A tryptophan is the most distinctive residue of this site on the PBDC1 homolog from Ustilaginomycotina. It sits on a helical face that mixes small hydrophobic and charged side chains, beside a loop and neighboring strands.

The target sequence: MSLSTFDPNQAQNLPEIEKQIAVRCVEHAQTYWSLLQKVRGSALRLTKLDNDIYSDFEQTFPELASSDDAIRKIDEDAMKSPAGKEKWRNFIMKYEKTVADYNFGTLIRTDASDEYTQDNTIFLTRFQFYVFEIARCRRGMNDWVFHQARKEKSENAAK

The starting minibinder, 88 residues long: NDDDDEEQKERERSALIKARILRIVFVRAGIDASTYISLAGEMLRGMKEAGASEEALSEGWQIFAKERTKMGPEDQRRLIRALRAALQ

This is the structural model for those sequences.
Amino acid sequence: MSLSTFDPNQAQNLPEIEKQIAVRCVEHAQTYWSLLQKVRGSALRLTKLDNDIYSDFEQTFPELASSDDAIRKIDEDAMKSPAGKEKWRNFIMKYEKTVADYNFGTLIRTDASDEYTQDNTIFLTRFQFYVFEIARCRRGMNDWVFHQARKEKSENAAK
Amino acid sequence: NDDDDEEQKERERSALIKARILRIVFVRAGIDASTYISLAGEMLRGMKEAGASEEALSEGWQIFAKERTKMGPEDQRRLIRALRAALQ
């Protein structure tokens, strides 16, 4: 089903809806990775609502928020269990009118200590991406990406 | 000059990251094989038109072709044709 079918004012000449979704997923992940390479994650703000989202996360999922390991490595099975899906849906719906594209499919690294690889990537909502990545950034779990990019640049310049 | 060479290497690295991410989208999000083939061909062509080195083009080819066994034989042939055409 194409977006142009339901909104004649969105004049996109030929794109298939699936192709546009795939391109948005790739571009989002690439843009975020590039941002982490250029700016320490601990200095990033991802939304205008980061403080609200993070505080709400701590209250809603204290078992996750109290564990650096649970934030660093996402338990996809727990999130996609029936109980997990219900709890996350209730949380996500609080932000449906304030977080743009809150339910759009988004790639996120499963373990923040590794890169985007086939075995280290899962597909979550944009809001879930913000919850985990805000927490990861604030706790310094993404800073290695910045430092690795600087180290590689220095090593390449020396060759 | 050295600044132009570094900018070119950064563009190549960025393109190869995009290639790996598209492959992840194909495998994990389950986009249709024809969509993957179209995007892979377009991305490899874009790298060539931007002046990417032979090493970067070869690496991009290998990245895009790695998961071809996840598609049927006709789609595998279509993928290889699209990638070859992109380098013409």
């Amino acid at each position: 089903m194409s977006l142009s079918t339901f909104d004649p004012n969105q004049a996109q000449n030929l794109p298939e809806i699936e192709k546009q979704i795939a391109v948005r997923c790739v571009e989002h992940a690439q843009t975020y990775w590039s941002l982490l390479q250029k700016v320490r994650g601990s200095a990033l703000r991802l939304t205008k609502l980061d403080n609200d989202i993070y505080s709400d996360f701590e209250q809603t999922f204290p078992e996750l928020a109290s564990s650096d390991d649970a934030i660093r490595k996402i338990d996809e099975d727990a999130m996609k269990s029936p109980a997990g899906k219900e709890k996350w849906r209730n949380f996500i719906m609080k932000y449906e009118k304030t977080v743009a594209d809150y339910n759009f499919g988004t790639l996120i690294r499963t373990d923040a200590s590794d890169e985007y690889t086939q075995d280290n990537t899962i597909f979550l909502t944009r809001f879930q991406f913000y919850v985990f990545e805000i927490a990861r950034c604030r706790r310094g779990m993404n800073d290695w990406v910045f430092h690795q990019a600087r180290k590689e640049k220095s090593e390449n310049a020396a060759k | 000059n050295d600044d132009d060479d570094e900018e070119q290497k950064e563009r190549e690295r960025s393109a190869l990251i995009k290639a790996r991410i598209l492959r992840i989208v194909f495998v994990r999000a389950g986009i249709d094989a024809s969509t993957y083939i179209s995007l892979a061909g377009e991305m490899l062509r874009g790298m060539k038109e931007a002046g990417a080195s032979e090493e970067a083009l070869s690496e991009g080819w290998q990245i895009f072709a790695k998961e071809r066994t996840k598609m049927g034989p006709e789609d595998q042939r279509r993928l290889i044709r699209a990638l070859r055409a992109a380098l013409q």

All structures and outcomes here come from computation, and none has been checked in the laboratory. Each design makes substitutions in the parent, meaning the best binder so far.

## Design 1: S14A+R28K

In the binder's first helix, S14 hydrogen-bonds to target Q30, and R28 to the backbone of target Q118. What does S14A+R28K do?

It brings a large predicted gain and becomes the parent. A14 only grazes Q30, but K28 bonds to the backbones of target Q118 and T121, and binder K18 gains a salt bridge to target E27. These polar links may explain the gain, though neither substitution is tested alone.

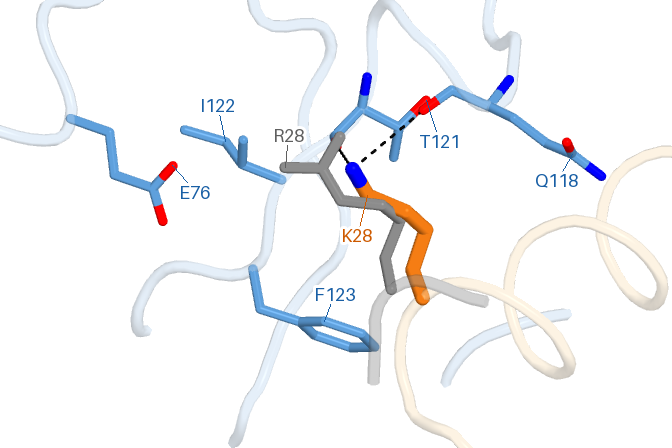
R28K near target Q118 and T121, with the old side chain gray, the new one orange and target residues blue. Here and below, any dashes link polar atoms that lie close in one sampled model; the discussion ignores those that don't recur across predictions.

## Design 2: K18Y

Besides pairing with target E27, binder K18 lies against target V26 and Q30. How does K18Y fare?

The predicted loss is large. Tyrosine still covers V26 and Q30 but cannot form the salt bridge, which suggests that the charge matters.

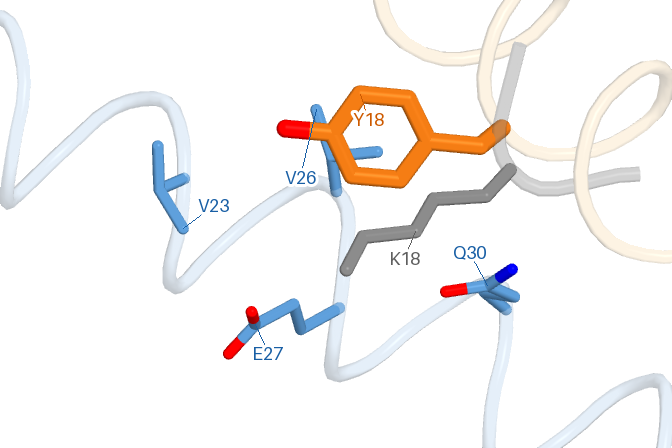
K18Y beside target V26, E27 and Q30.

## Design 3: K18N+T35S+L39P

In the binder's second helix, T35 hydrogen-bonds to target E18, and L39 rests on target K19 and V23. What if both change along with the E27 partner, in K18N+T35S+L39P?

This is expected to hurt greatly, and no reliable binding arrangement emerges. Lost charge and a helix-disrupting proline are both plausible causes.

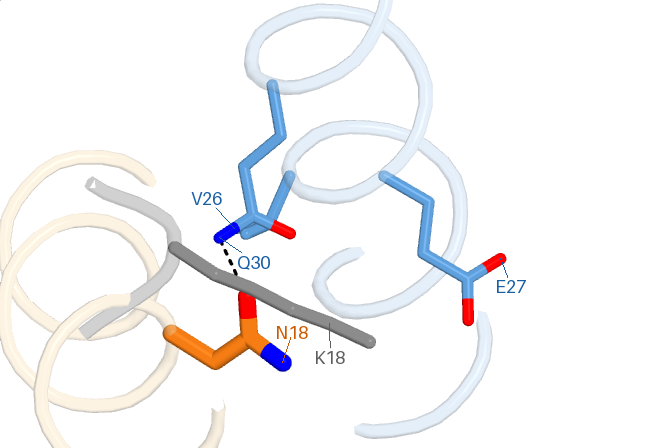
K18N with target V26, E27 and Q30.

## Design 4: K18T

What does K18T do alone, replacing the lysine that spans target V26, E27 and Q30?

It gives a large predicted loss and leaves the binder's placement uncertain. Threonine is short, uncharged and less suited to a helix, any of which could contribute.

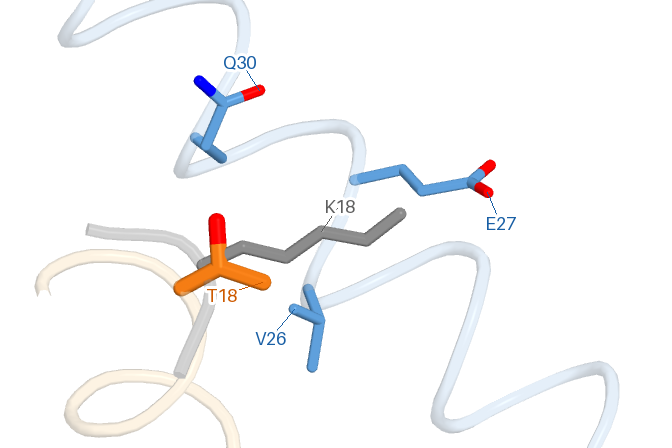
K18T with target V26, E27 and Q30.

## Design 5: I24S+K28T

Binder I24 nestles against target Y116, T117, Q118 and T121, one helical turn from K28 and its backbone bonds. What follows from I24S+K28T?

The pair is expected to hurt badly. S24 hydrogen-bonds to the target loop's backbone and T28 to target T121, but the salt bridge to E27 disappears. The new bonds probably cannot repay that loss and the reduced hydrophobic bulk.

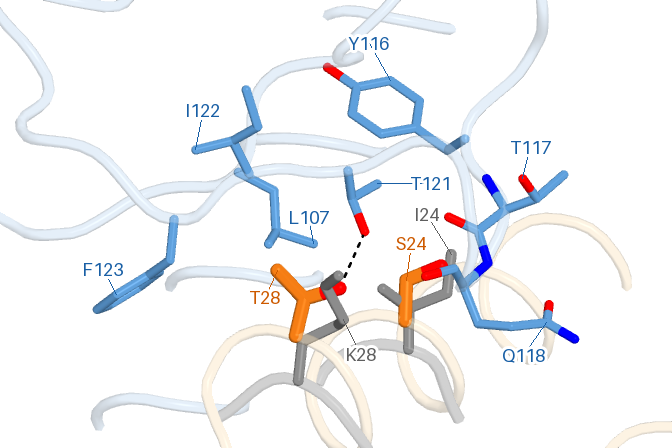
I24S+K28T among target L107, T117, Q118 and T121.

## Design 6: I17F

Binder I17, in the first helix, touches target Q30 and the tryptophan, W33. What comes of I17F?

A large predicted gain makes this the new parent. F17 keeps both contacts and adds target A29 and Y116, while binder I21 now reaches target L107 and Y116. The ring seems to fill the space between the target's helix and loop, with aromatic neighbors on both.

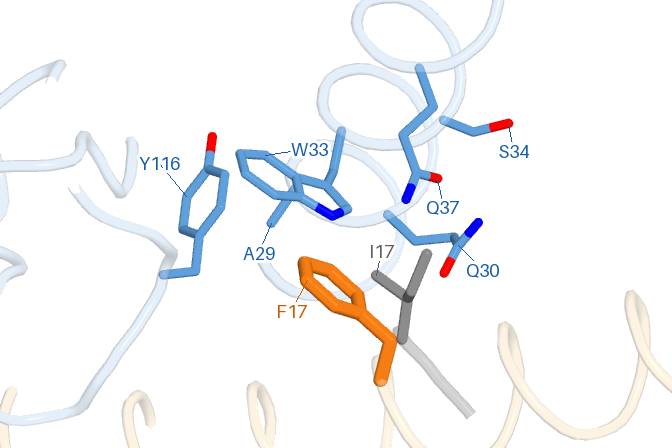
I17F among target A29, Q30, W33 and Y116.

## Design 7: F17L

With binder F17 touching target A29, Q30, W33 and Y116, how does the aliphatic alternative F17L compare?

It is expected to hurt considerably. Like isoleucine, leucine reaches only Q30 and W33, so size and shape appear to count beyond hydrophobicity.

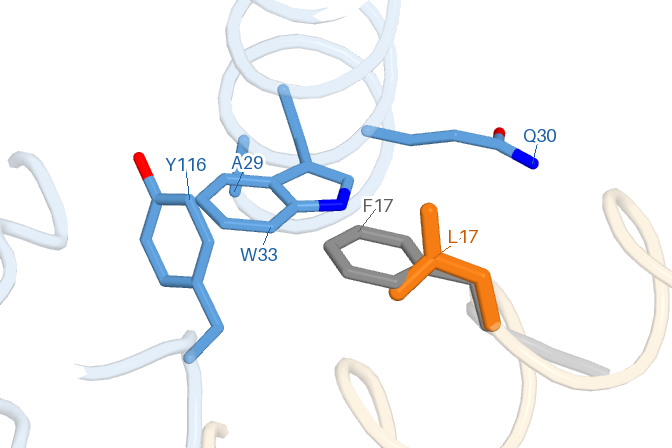
F17L among target A29, Q30, W33 and Y116.

## Design 8: I24M+L39F

Binder I24 now contacts target L107, T117, Q118 and T121, while L39 meets target K19 and V23. What is the effect of I24M+L39F?

The result is a predicted loss. M24 trades L107 for target Y116, F39 adds target A22, and binder S38 loses its hydrogen bond to K19. These mixed changes offer no clear explanation.

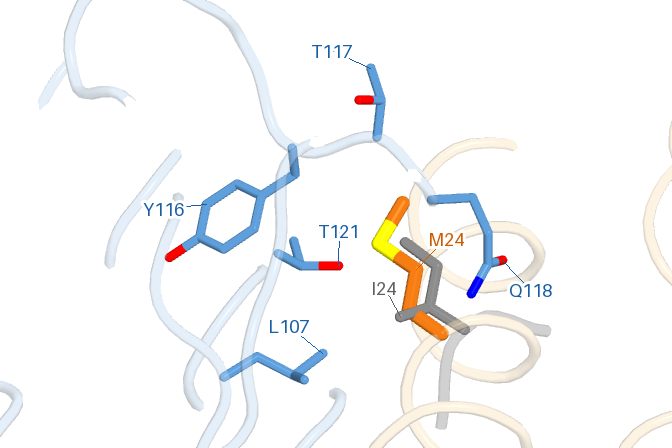
I24M near target L107, Y116, Q118 and T121.

## Design 9: R13K

Binder R13, in the first helix, has no lasting contact with the target. Does R13K matter?

The prediction is essentially unchanged, and the parent stays. K13 merely brushes target N156, consistent with a position outside the main interface.

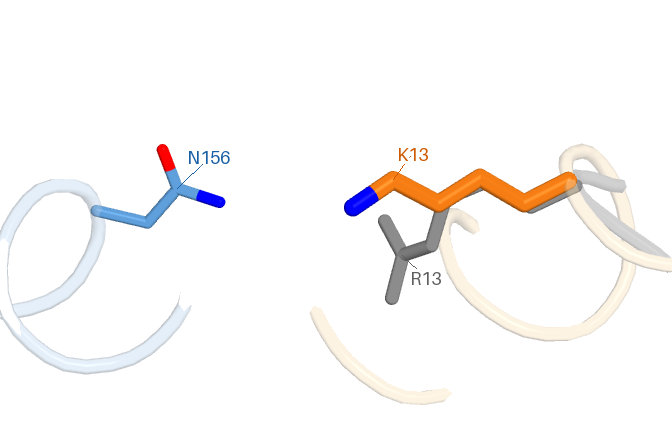
R13K near target N156.

## Design 10: F17I+K18L+L22P

Binder F17 lies against target W33, K18 pairs with target E27, and L22 leans on target V26. Where does F17I+K18L+L22P lead?

It leads to a large predicted loss, with no dependable model of the complex. The ring and the charge go just as proline enters the main binding helix, so their effects cannot be separated.

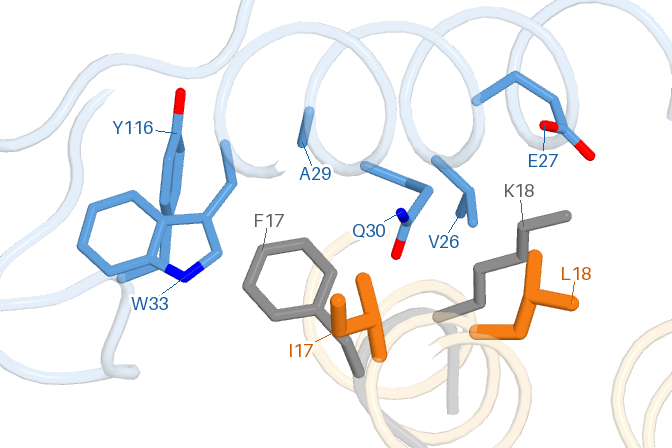
F17I+K18L laid onto the parent's pose, near target V26, E27, W33 and Y116.

## Design 11: K18Q

Binder K18 runs along target V26 and Q30 to reach E27. What about K18Q, which is long and polar but neutral?

It is expected to hurt, though less severely than tyrosine or threonine hurt their parent. Glutamine preserves the V26 and Q30 contacts without the salt bridge, again pointing to the charge.

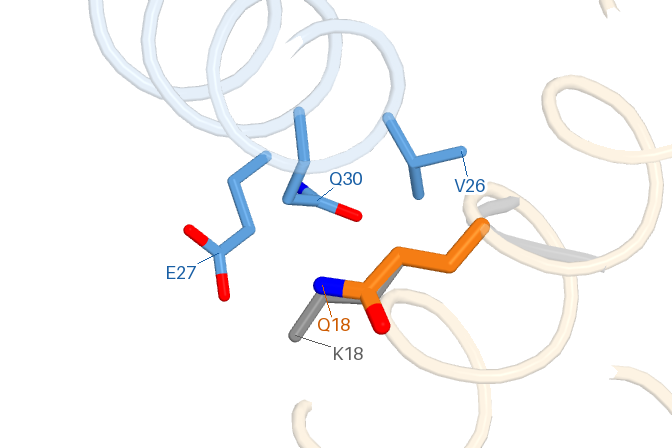
K18Q beside target V26, E27 and Q30.

## Design 12: F17I+L22Q+V25A

Along the binder's first helix, F17, L22 and V25 meet target W33, V26 and A22, respectively. How does F17I+L22Q+V25A turn out?

The predicted loss is large, and the binder cannot be placed with confidence. Thinning the hydrophobic face at several points probably leaves too little to bury.

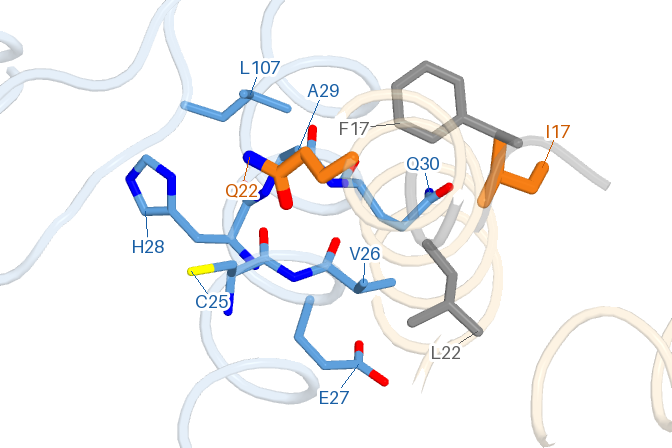
F17I+L22Q laid onto the parent's pose, near target V26, A29 and Q30.

## Design 13: F17Q

What happens when F17Q puts an amide where the binder's ring meets target A29, Q30, W33 and Y116?

A large predicted loss follows. Of those partners, glutamine retains only W33, and it presumably suits this largely nonpolar space poorly.

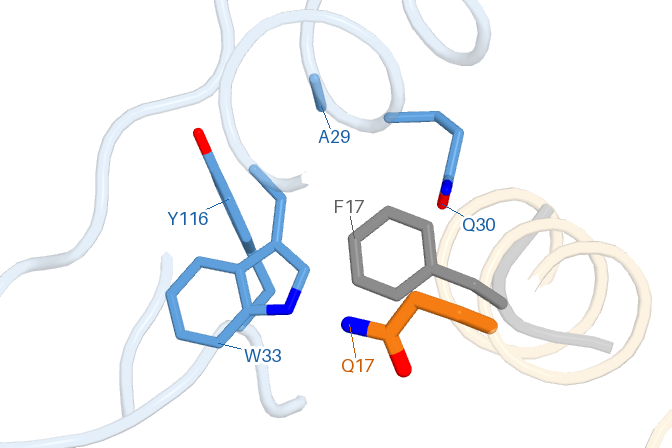
F17Q among target A29, Q30, W33 and Y116.

## Design 14: V25A+I31L+L39K

Binder V25 touches target A22, the binder's loop residue I31 touches target E18 and A22, and L39 covers target K19 and V23. What does V25A+I31L+L39K bring?

Together they are expected to hurt greatly. A25 loses A22, L31 loses E18, K39 loses K19, and the E27 salt bridge also goes. Looser packing and repulsion between the lysines may both contribute.

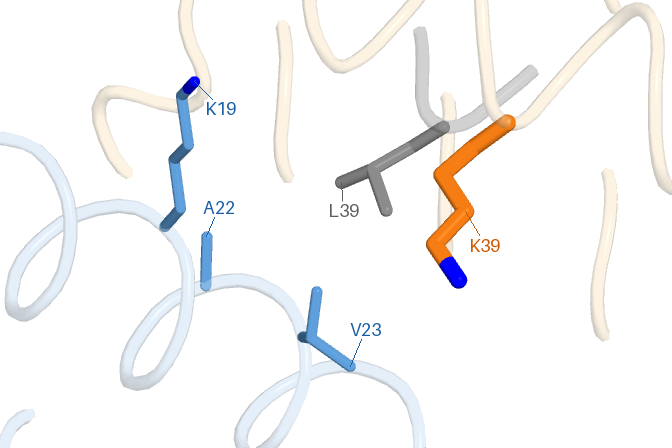
L39K near target K19, A22 and V23.

## Design 15: A14I+R23A+D32S

Binder A14 and R23 only skim target Q30 and Q118, respectively, while the binder's loop residue D32 bonds through its backbone to target E18. How does A14I+R23A+D32S fare?

It is expected to help and becomes the parent. I14 settles against Q30, S32 adds a hydrogen bond to E18, and A23 stays marginal while binder E67 bonds to Q118. Removing a negative charge beside E18 may contribute, but no substitution can be credited alone.

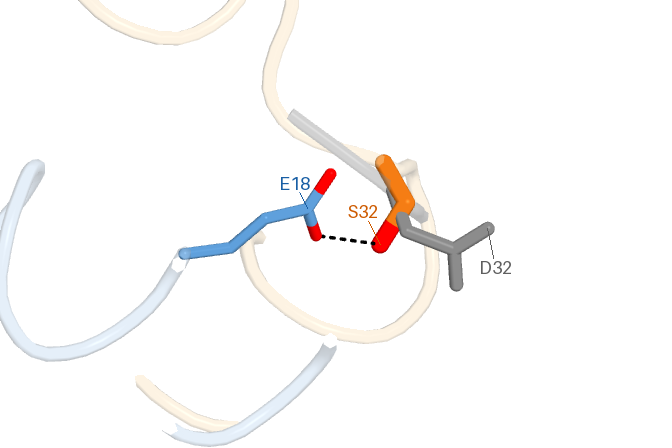
D32S beside target E18.

## Design 16: I24F+V27Q

Binder I24 contacts target L107, Y116, T117, Q118 and T121, whereas V27 hardly reaches Q118. What does I24F+V27Q change?

The predicted outcome is about level, so the parent is kept. Q27 hydrogen-bonds to Q118 as binder E67 lets go, and F24 keeps the loop contacts but loses L107 and T121. The changes may offset each other.

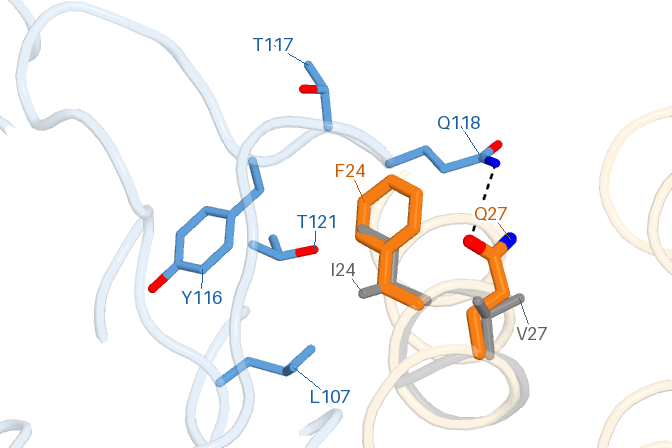
I24F+V27Q near target L107, Y116, Q118 and T121.

## What the predictions favor

Design 15 is the best overall, a large predicted gain over the start with a confidently modelled interface. It carries S14I+I17F+R23A+R28K+D32S.

Its sequence: NDDDDEEQKERERIALFKARILAIVFVKAGISASTYISLAGEMLRGMKEAGASEEALSEGWQIFAKERTKMGPEDQRRLIRALRAALQ

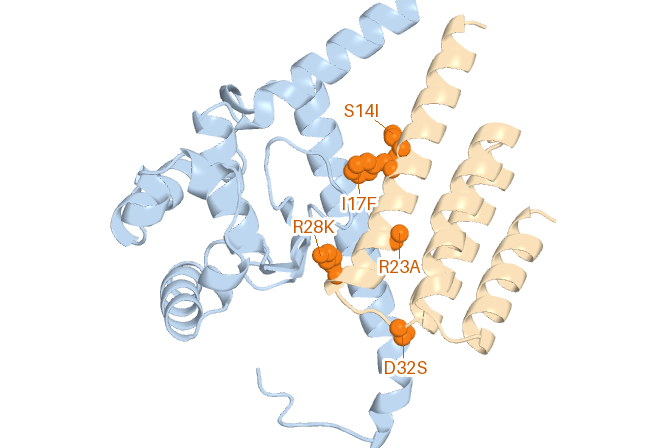
The final complex, with the target pale blue, the binder pale orange and side chains that differ from the start as orange spheres.

The clearest predicted preferences are for phenylalanine at binder position 17, spanning target W33 and Y116, and lysine at 18, pairing with target E27. Binder I21, L22, I24 and V25 continue the hydrophobic face, supported by I31 and L39. Around it, binder K28 bonds to the target's backbone, S32 and T35 to target E18, and E42 pairs with target K19, though these roles rest on modelled contacts or combined substitutions.

The predictions favor keeping that face bulky and nonpolar, with complementary polar groups at its edges. They argue against smaller or polar residues at 17, neutral residues at 18, and combinations that shrink the hydrophobic side chains or put proline in an interface helix.